# Side-chain substitutions in a minibinder against a UspA domain-containing protein

The starting design was a 64-residue minibinder that laid its first and third helices against a UspA domain-containing protein.

Target sequence: MARVVVGVTGSLASLAALRYATALGRRDEVPVLAVLAWEPPEGEALYARMPDRAWARTWAEDARHRLEDAFVEGLGGVPSDVDLEGRVVRGAPAAVLCATADRPGDLLVLGSAPGSGRRGRLRRRAVLRAVVRRAESPVLTVPGPALLPGEARVLRRNTRTPVSGRRGPTETGVRVDGARADGGAG

Starting binder sequence: MSEIEKAMEKMVKYFPSPEAQELLKEFLEKLKKVSDDEDKSFKLLQEFRKEMLELFKEWKKKNR

Modelled complex:
Amino acid sequence: MARVVVGVTGSLASLAALRYATALGRRDEVPVLAVLAWEPPEGEALYARMPDRAWARTWAEDARHRLEDAFVEGLGGVPSDVDLEGRVVRGAPAAVLCATADRPGDLLVLGSAPGSGRRGRLRRRAVLRAVVRRAESPVLTVPGPALLPGEARVLRRNTRTPVSGRRGPTETGVRVDGARADGGAG
Amino acid sequence: MSEIEKAMEKMVKYFPSPEAQELLKEFLEKLKKVSDDEDKSFKLLQEFRKEMLELFKEWKKKNR
């Protein structure tokens, strides 16, 4: 593992993923890159038909503030004992994450947010499926607070079973939650 | 329904404040009345963006 790339949305699950990724980076003495993907809330297709720099700038700044808030809320600020960088990237969450985690030895970390309904569960799985299908790096999912009990147990079981160094790509294909979906950038 | 209207309905989750959601609802209602006229629809979208940006300025002052 040469770098940890973590997707951040500001959701409770993404904060748990941020903490986990930061702990991994500290443990293995590798850089951590926290990435928040954002788009204009109407989507890029519609935005492109009537571009508006002030509108886009507002949402880019919102994304930056959300990432800063995530460091405060998830980590209590930027830790001094790990190489942690934040990056705000315009684009669809799955595409941004996969394009960012493009180096040999990258580990892509995502939060799986708890869903209270079947509809929320389907949306979260759609982002995970897109990431797993496109990612050229191992993908690790981290459960957030109030997760489905099965998902939390799966994560704990995998981390406590050394023989299952199968924490590679196939293990990360289990479940992902596209938290407020779309990277929280709006 | 226009492509614009469908995209804007997805925006509701990005505007948590009651004022912002009310502005979005008013915009969507106006958009339905002119959805067959692309030029008018984009003018409404432009006005909506300006009004929403003013709400965000007020919101930031209260929450920062």

All structures and binding effects here were computed, not measured, and may be mistaken.

On binder helix 1, Ile4, Met8, Met11 and Tyr14 covered target Pro41, Glu42 and Leu46. Along helix 3, Phe42, Leu45 and Gln46 gathered around target Met50, while Met52, Leu53 and Phe56 followed the target helix bearing Trp55, Thr58 and Trp59. Between these groups, binder Arg49 formed a salt bridge with target Glu42. The target's own Arg49 paired with binder Glu3 and Glu38.

## Round 1: Glu38Tyr + Arg49Phe

The Glu38Tyr + Arg49Phe variant was predicted to bind far less avidly than the starting design. The aromatic rings removed the charges behind two helix 3 salt bridges, along with binder Arg49's hydrogen bond to the target Met50 backbone. No reliable pose emerged, so blaming those losses remained an inference.

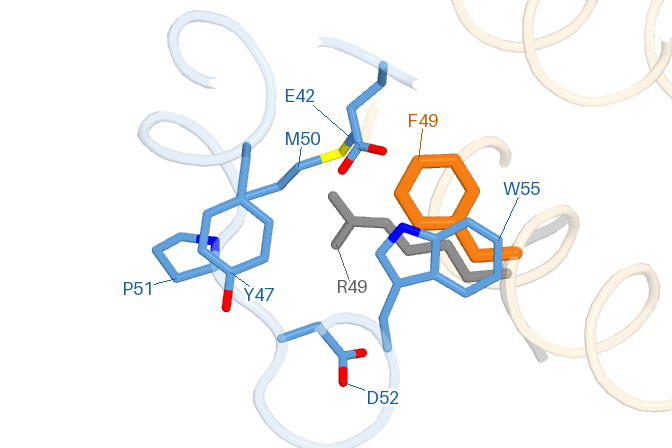
Arg49Phe near target Glu42, Met50 and Trp55, with the old side chain gray, the new one orange and target residues blue. The close-ups each come from a single predicted structure, whose polar contacts are dashed; only those that persist from model to model count as bonds in the text.

## Round 2: Met11Phe

With Met11Phe, the modelled binder appeared to bind less tightly. Methionine had touched target Pro41 and Glu42, whereas phenylalanine kept only Pro41 and the pose shifted. The rigid ring probably fitted this target loop less well.

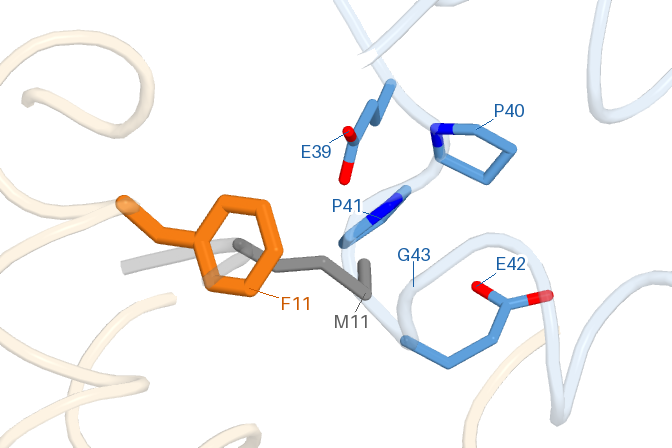
Met11Phe near target Pro41 and Glu42, with the old binder overlaid on the new pose.

## Round 3: Ile4Val + Tyr14His

Ile4Val + Tyr14His was predicted to be affinity-reducing. The shorter valine only grazed target Leu46, and position 14 moved from target Pro41 to Trp59. As the binder shifted, helix 3 gained target Asp62 but lost contacts with Leu46, Asp52 and Ala54, apparently a poor exchange.

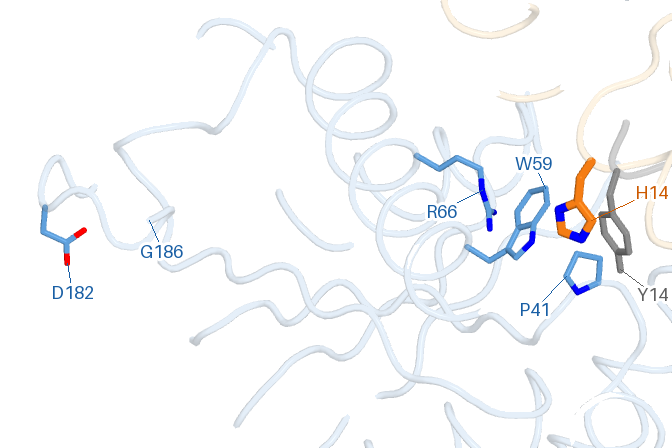
Tyr14His near target Pro41, Trp59 and Arg66.

## Round 4: Phe42Tyr + Phe56Met

Phe42Tyr + Phe56Met was modelled as a probable impairment. Tyrosine, with its added hydroxyl, retained target Arg49 and Met50 but lost Leu46, while methionine preserved the contacts with target Thr58 and Trp59. The shifted pose brought binder Met11 onto target Trp55, yet the starting design remained the running best.

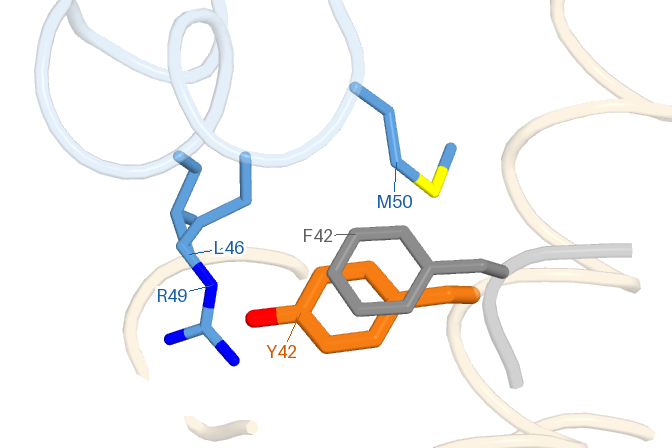
Phe42Tyr beside target Leu46, Arg49 and Met50.

## Round 5: Met8Val + Tyr14Arg

For Met8Val + Tyr14Arg, the prediction was better binding, and both were carried forward. Where tyrosine had rested on target Pro41, arginine formed a salt bridge with target Asp62 and lay against Trp59 and the like-charged Arg66. Valine gave up position 8's contact with target Glu42. In the new pose, binder Met11 gained target Trp55, while binder Ile4 and Arg49 drew away from target Leu46 and Asp52. The salt bridge plausibly outweighed the losses, but neither substitution was tested alone.

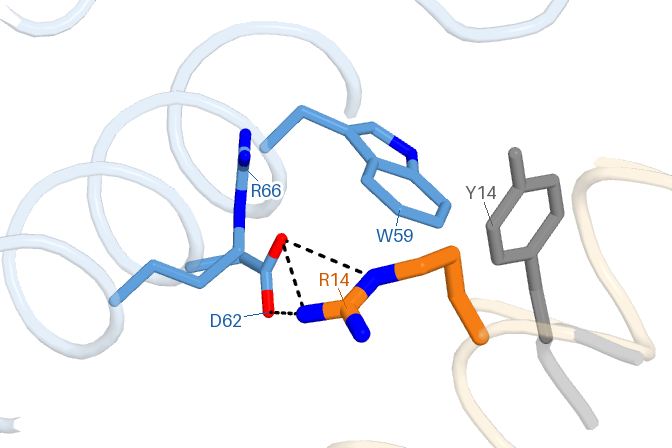
Tyr14Arg near target Trp59, Asp62 and Arg66, with the old binder overlaid on the new pose.

## Round 6: Glu3Met + Arg49Trp

With Glu3Met + Arg49Trp included, the binder was expected to underperform the running best by a wide margin. Methionine settled on target Leu46, which glutamate had only brushed. Tryptophan contacted target Glu42 and Trp55, making a backbone hydrogen bond with the latter, but forfeited arginine's salt bridge and its bond to target Met50. Binder Met11 also lost target Pro41 and Glu42. Bulk seemed a poor replacement for arginine's polar contacts.

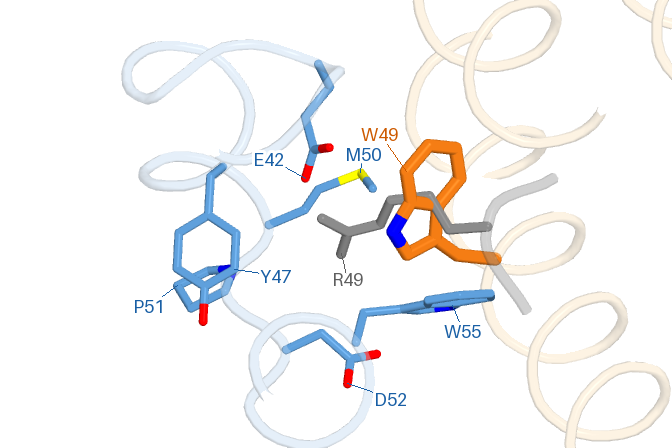
Arg49Trp among target Glu42, Met50 and Trp55.

## Round 7: Arg49Val + Leu53Ile

The Arg49Val + Leu53Ile variant was predicted to bind much less avidly than the running best. Short, uncharged valine kept only target Trp55 of arginine's partners. Isoleucine held target Ala54 and Trp55 but lost Thr58, and the pose moved. Either loss could have contributed.

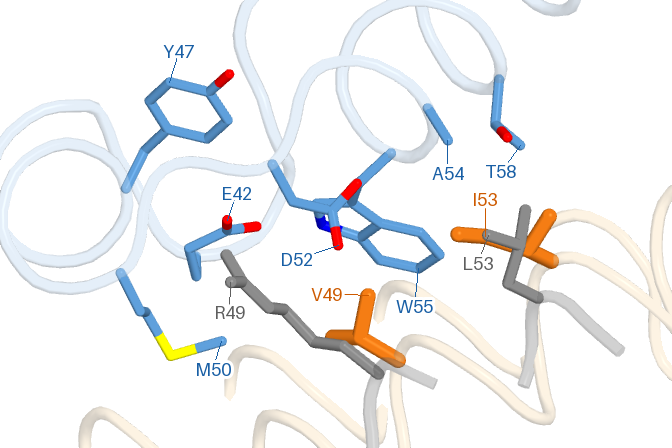
Arg49Val + Leu53Ile near target Glu42, Ala54, Trp55 and Thr58.

## Round 8: Arg64Val

With Arg64Val, the modelled binder appeared to bind about as tightly, and the substitution was not kept. Neither side chain at the binder's C terminus held a lasting target contact, which probably explained the tolerance.

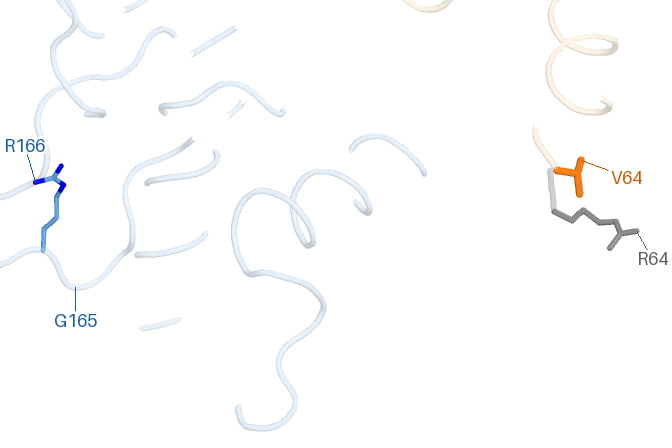
Arg64Val with target Gly165 and Arg166.

## Round 9: Ile4Val + Met11Ile

Ile4Val + Met11Ile was computed to be affinity-neutral and was set aside. Position 4 lost an already marginal contact with target Leu46. Binder Met11 had reached target Pro41, Glu42, Trp55 and Trp59; isoleucine kept Pro41 and Trp55, which apparently sufficed.

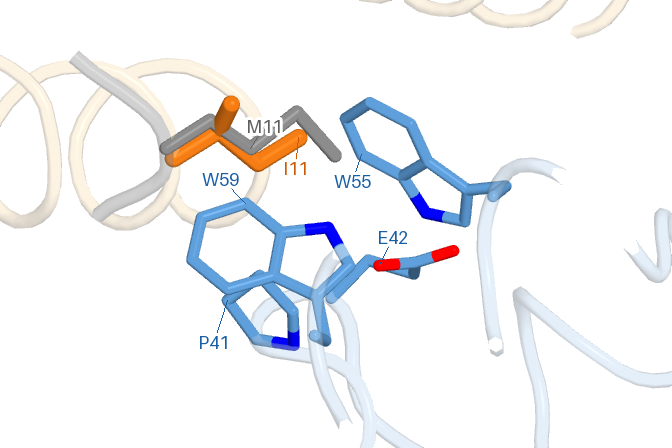
Met11Ile among target Pro41, Glu42, Trp55 and Trp59.

## Round 10: Ala7Tyr

Ala7Tyr was modelled as a probable severe impairment. The alanine on helix 1 had sat against target Glu42, the partner of binder Arg49. The variant could not be placed with confidence, suggesting that a space suited to a methyl group had no room for a ring.

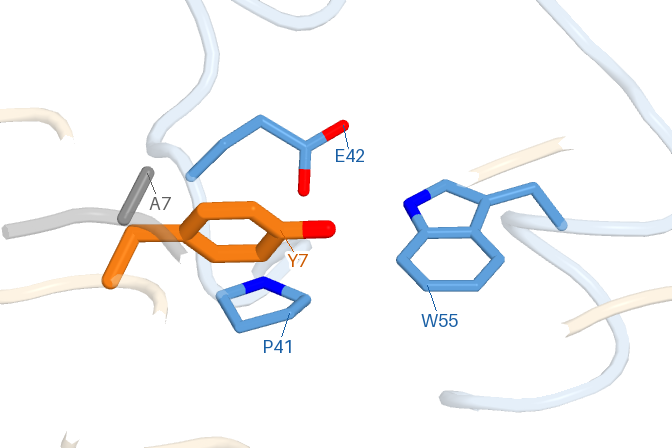
Ala7Tyr near target Pro41, Glu42 and Trp55.

## Round 11: Met11Ile + Arg64Gln

For Met11Ile + Arg64Gln, the prediction was essentially no change, so the running best stood. Isoleucine again retained the nonpolar contacts with target Pro41 and Trp55 while dropping Glu42 and Trp59. Glutamine, like arginine before it, found no stable partner.

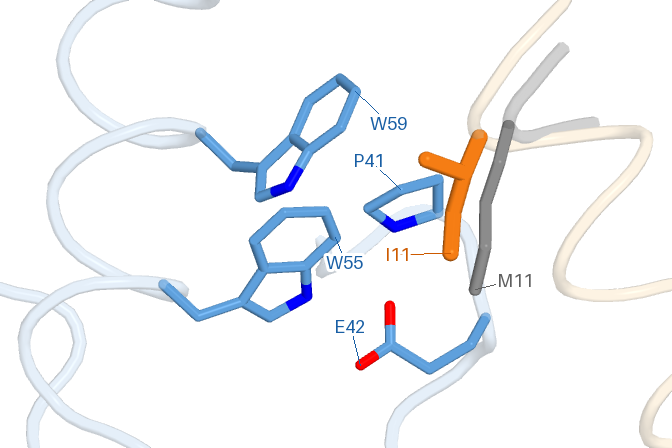
Met11Ile beside target Pro41, Glu42, Trp55 and Trp59.

## Round 12: Trp59Val

With Trp59Val included, the binder was expected to track the running best closely, and it was not adopted. The binder's own Trp59, on helix 3, had no consistent hold on the target, nor did valine. Elsewhere, binder Lys6 approached the like-charged target Arg119.

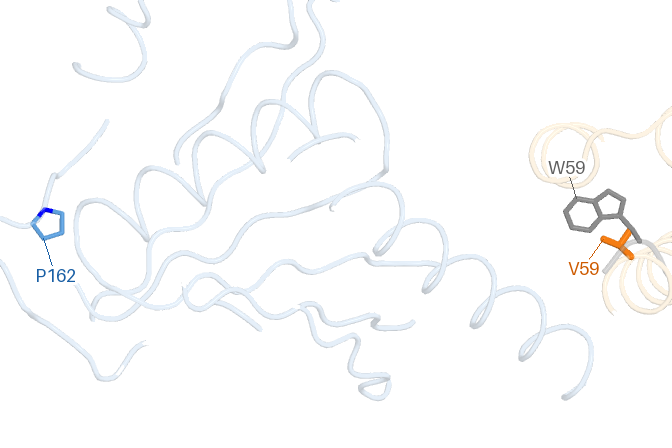
Binder Trp59Val with target Pro162.

## Round 13: Phe42Met

The Phe42Met variant was predicted to bind more avidly and became the running best. Both side chains touched target Leu46, Arg49 and Met50, so the contacts alone did not explain the gain. Flexible methionine may have followed that surface more closely than a flat ring.

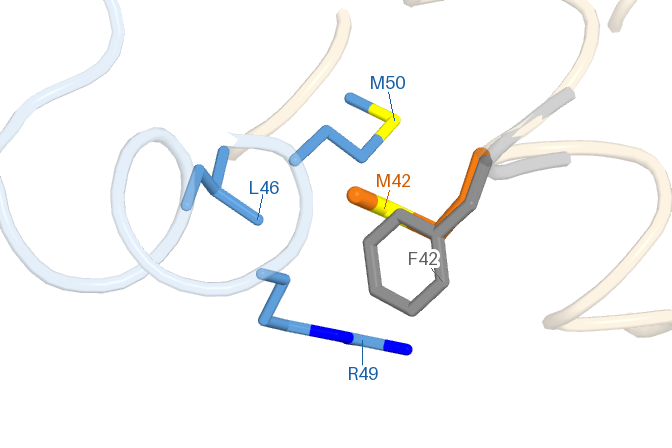
Phe42Met against target Leu46, Arg49 and Met50.

## Round 14: Glu3Ser + Arg49Asp

With Glu3Ser + Arg49Asp, the modelled binder appeared to bind far less tightly. No dependable pose was found. Serine shortened a side chain that had rested on target Leu46, and aspartate reversed the charge facing target Glu42, plausibly turning attraction into repulsion.

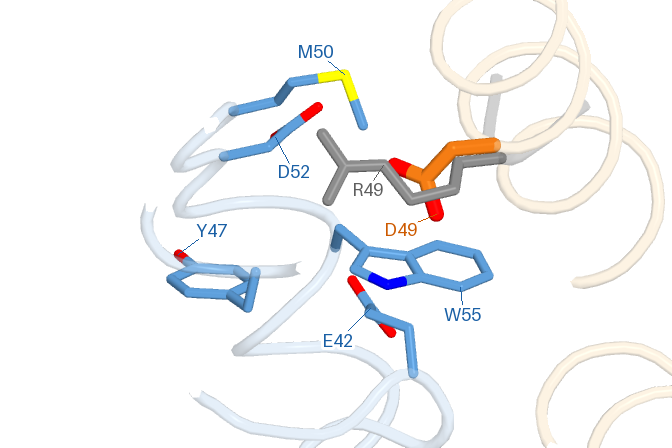
Arg49Asp near target Glu42, Met50 and Asp52, with the variant overlaid on the earlier design's pose.

## Round 15: Glu3Ile + Leu53Arg

Glu3Ile + Leu53Arg was predicted to be affinity-reducing. Isoleucine scarcely reached target Leu46, although binder Leu45 picked up that contact. Arginine kept target Ala54 and Trp55 and added a salt bridge with Asp52, but lost Thr58. The new charge pair apparently failed to repay the lost packing.

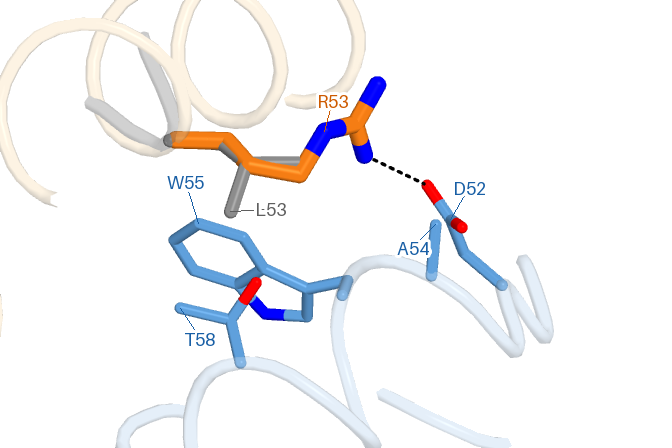
Leu53Arg near target Asp52, Ala54, Trp55 and Thr58, with the old binder overlaid on the new pose.

## Round 16: Met11Ile + Phe56Ile

Met11Ile + Phe56Ile was modelled as a probable improvement, and both joined the running best. Binder Ile11 released target Glu42 but held Pro41, Trp55 and Trp59, while position 56 stayed on target Thr58. Binder Lys10 gained a hydrogen bond to the target Pro41 backbone, and binder Lys6 neared target Arg119. Earlier pairs containing Met11Ile had been neutral, so the smaller residue at 56 may have helped the helices settle, though no variant isolated it.

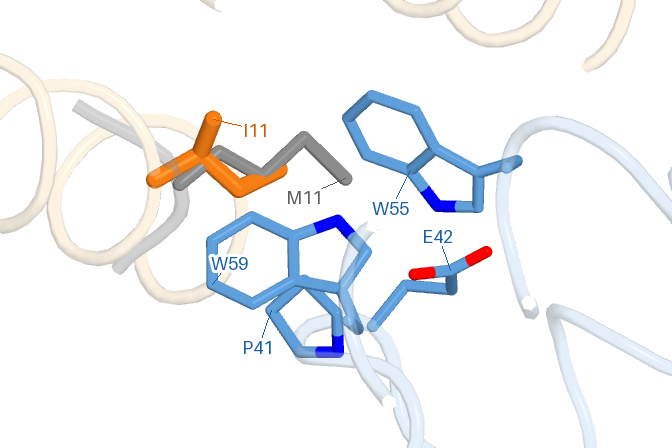
Met11Ile with target Pro41, Glu42, Trp55 and Trp59.

## Round 17: Val8Leu + Met42Phe

For Val8Leu + Met42Phe, the prediction was worse binding. Position 8 stayed off the target, and phenylalanine touched the same residues as methionine. The pose shifted, however: despite new contacts elsewhere, binder Lys10 lost its hydrogen bond and Ile11 lost target Trp59. This agreed with round 13, although Val8Leu might have contributed.

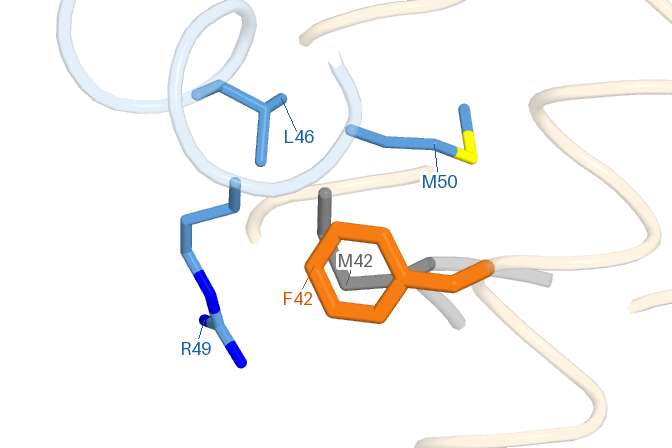
Met42Phe beside target Leu46, Arg49 and Met50.

## Round 18: Glu3Asp

With Glu3Asp included, the binder was expected to stay level with the running best, which was retained. The shorter acid lost target Leu46, suggesting that this contact contributed little.

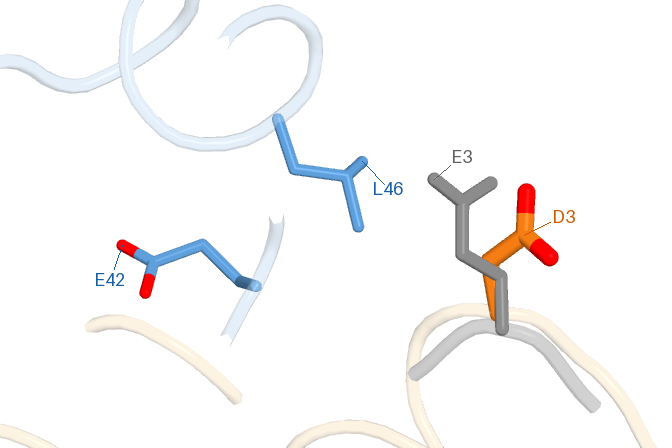
Glu3Asp with target Glu42 and Leu46.

## The final design and the target's preferences

The overall best came from round 16 and carried Met8Val + Met11Ile + Tyr14Arg + Phe42Met + Phe56Ile. It was predicted to bind far better than the start, through a confidently modelled interface.

Final binder sequence: MSEIEKAVEKIVKRFPSPEAQELLKEFLEKLKKVSDDEDKSMKLLQEFRKEMLELIKEWKKKNR

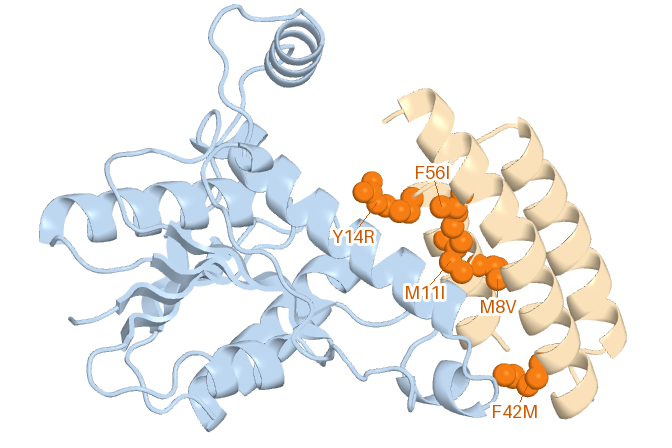
The final complex, with the target pale blue, the binder pale orange and side chains that differ from the start as orange spheres.

The predictions favored arginine at binder position 49, engaging target Glu42 and the Met50 backbone. Every variant replacing it fared far worse, although each carried a second substitution. The best design also had Arg14 facing target Asp62, and further salt bridges from binder Glu38, Lys60 and Arg64 to target Arg49, Glu61 and Asp62, respectively.

Around these charges, the predictions favored nonaromatic hydrophobic side chains on the binder: methionine at 42 against target Leu46 and Met50, isoleucine or methionine at 11 against target Pro41 and Trp55, and Leu53 and Ile56 along target Thr58. They favored keeping Ala7 small, and argued against aromatic rings at 7, 11 and 42 and, more tentatively, arginine at 53. Binder positions 59 and 64 tolerated the substitutions tried but offered no predicted gain.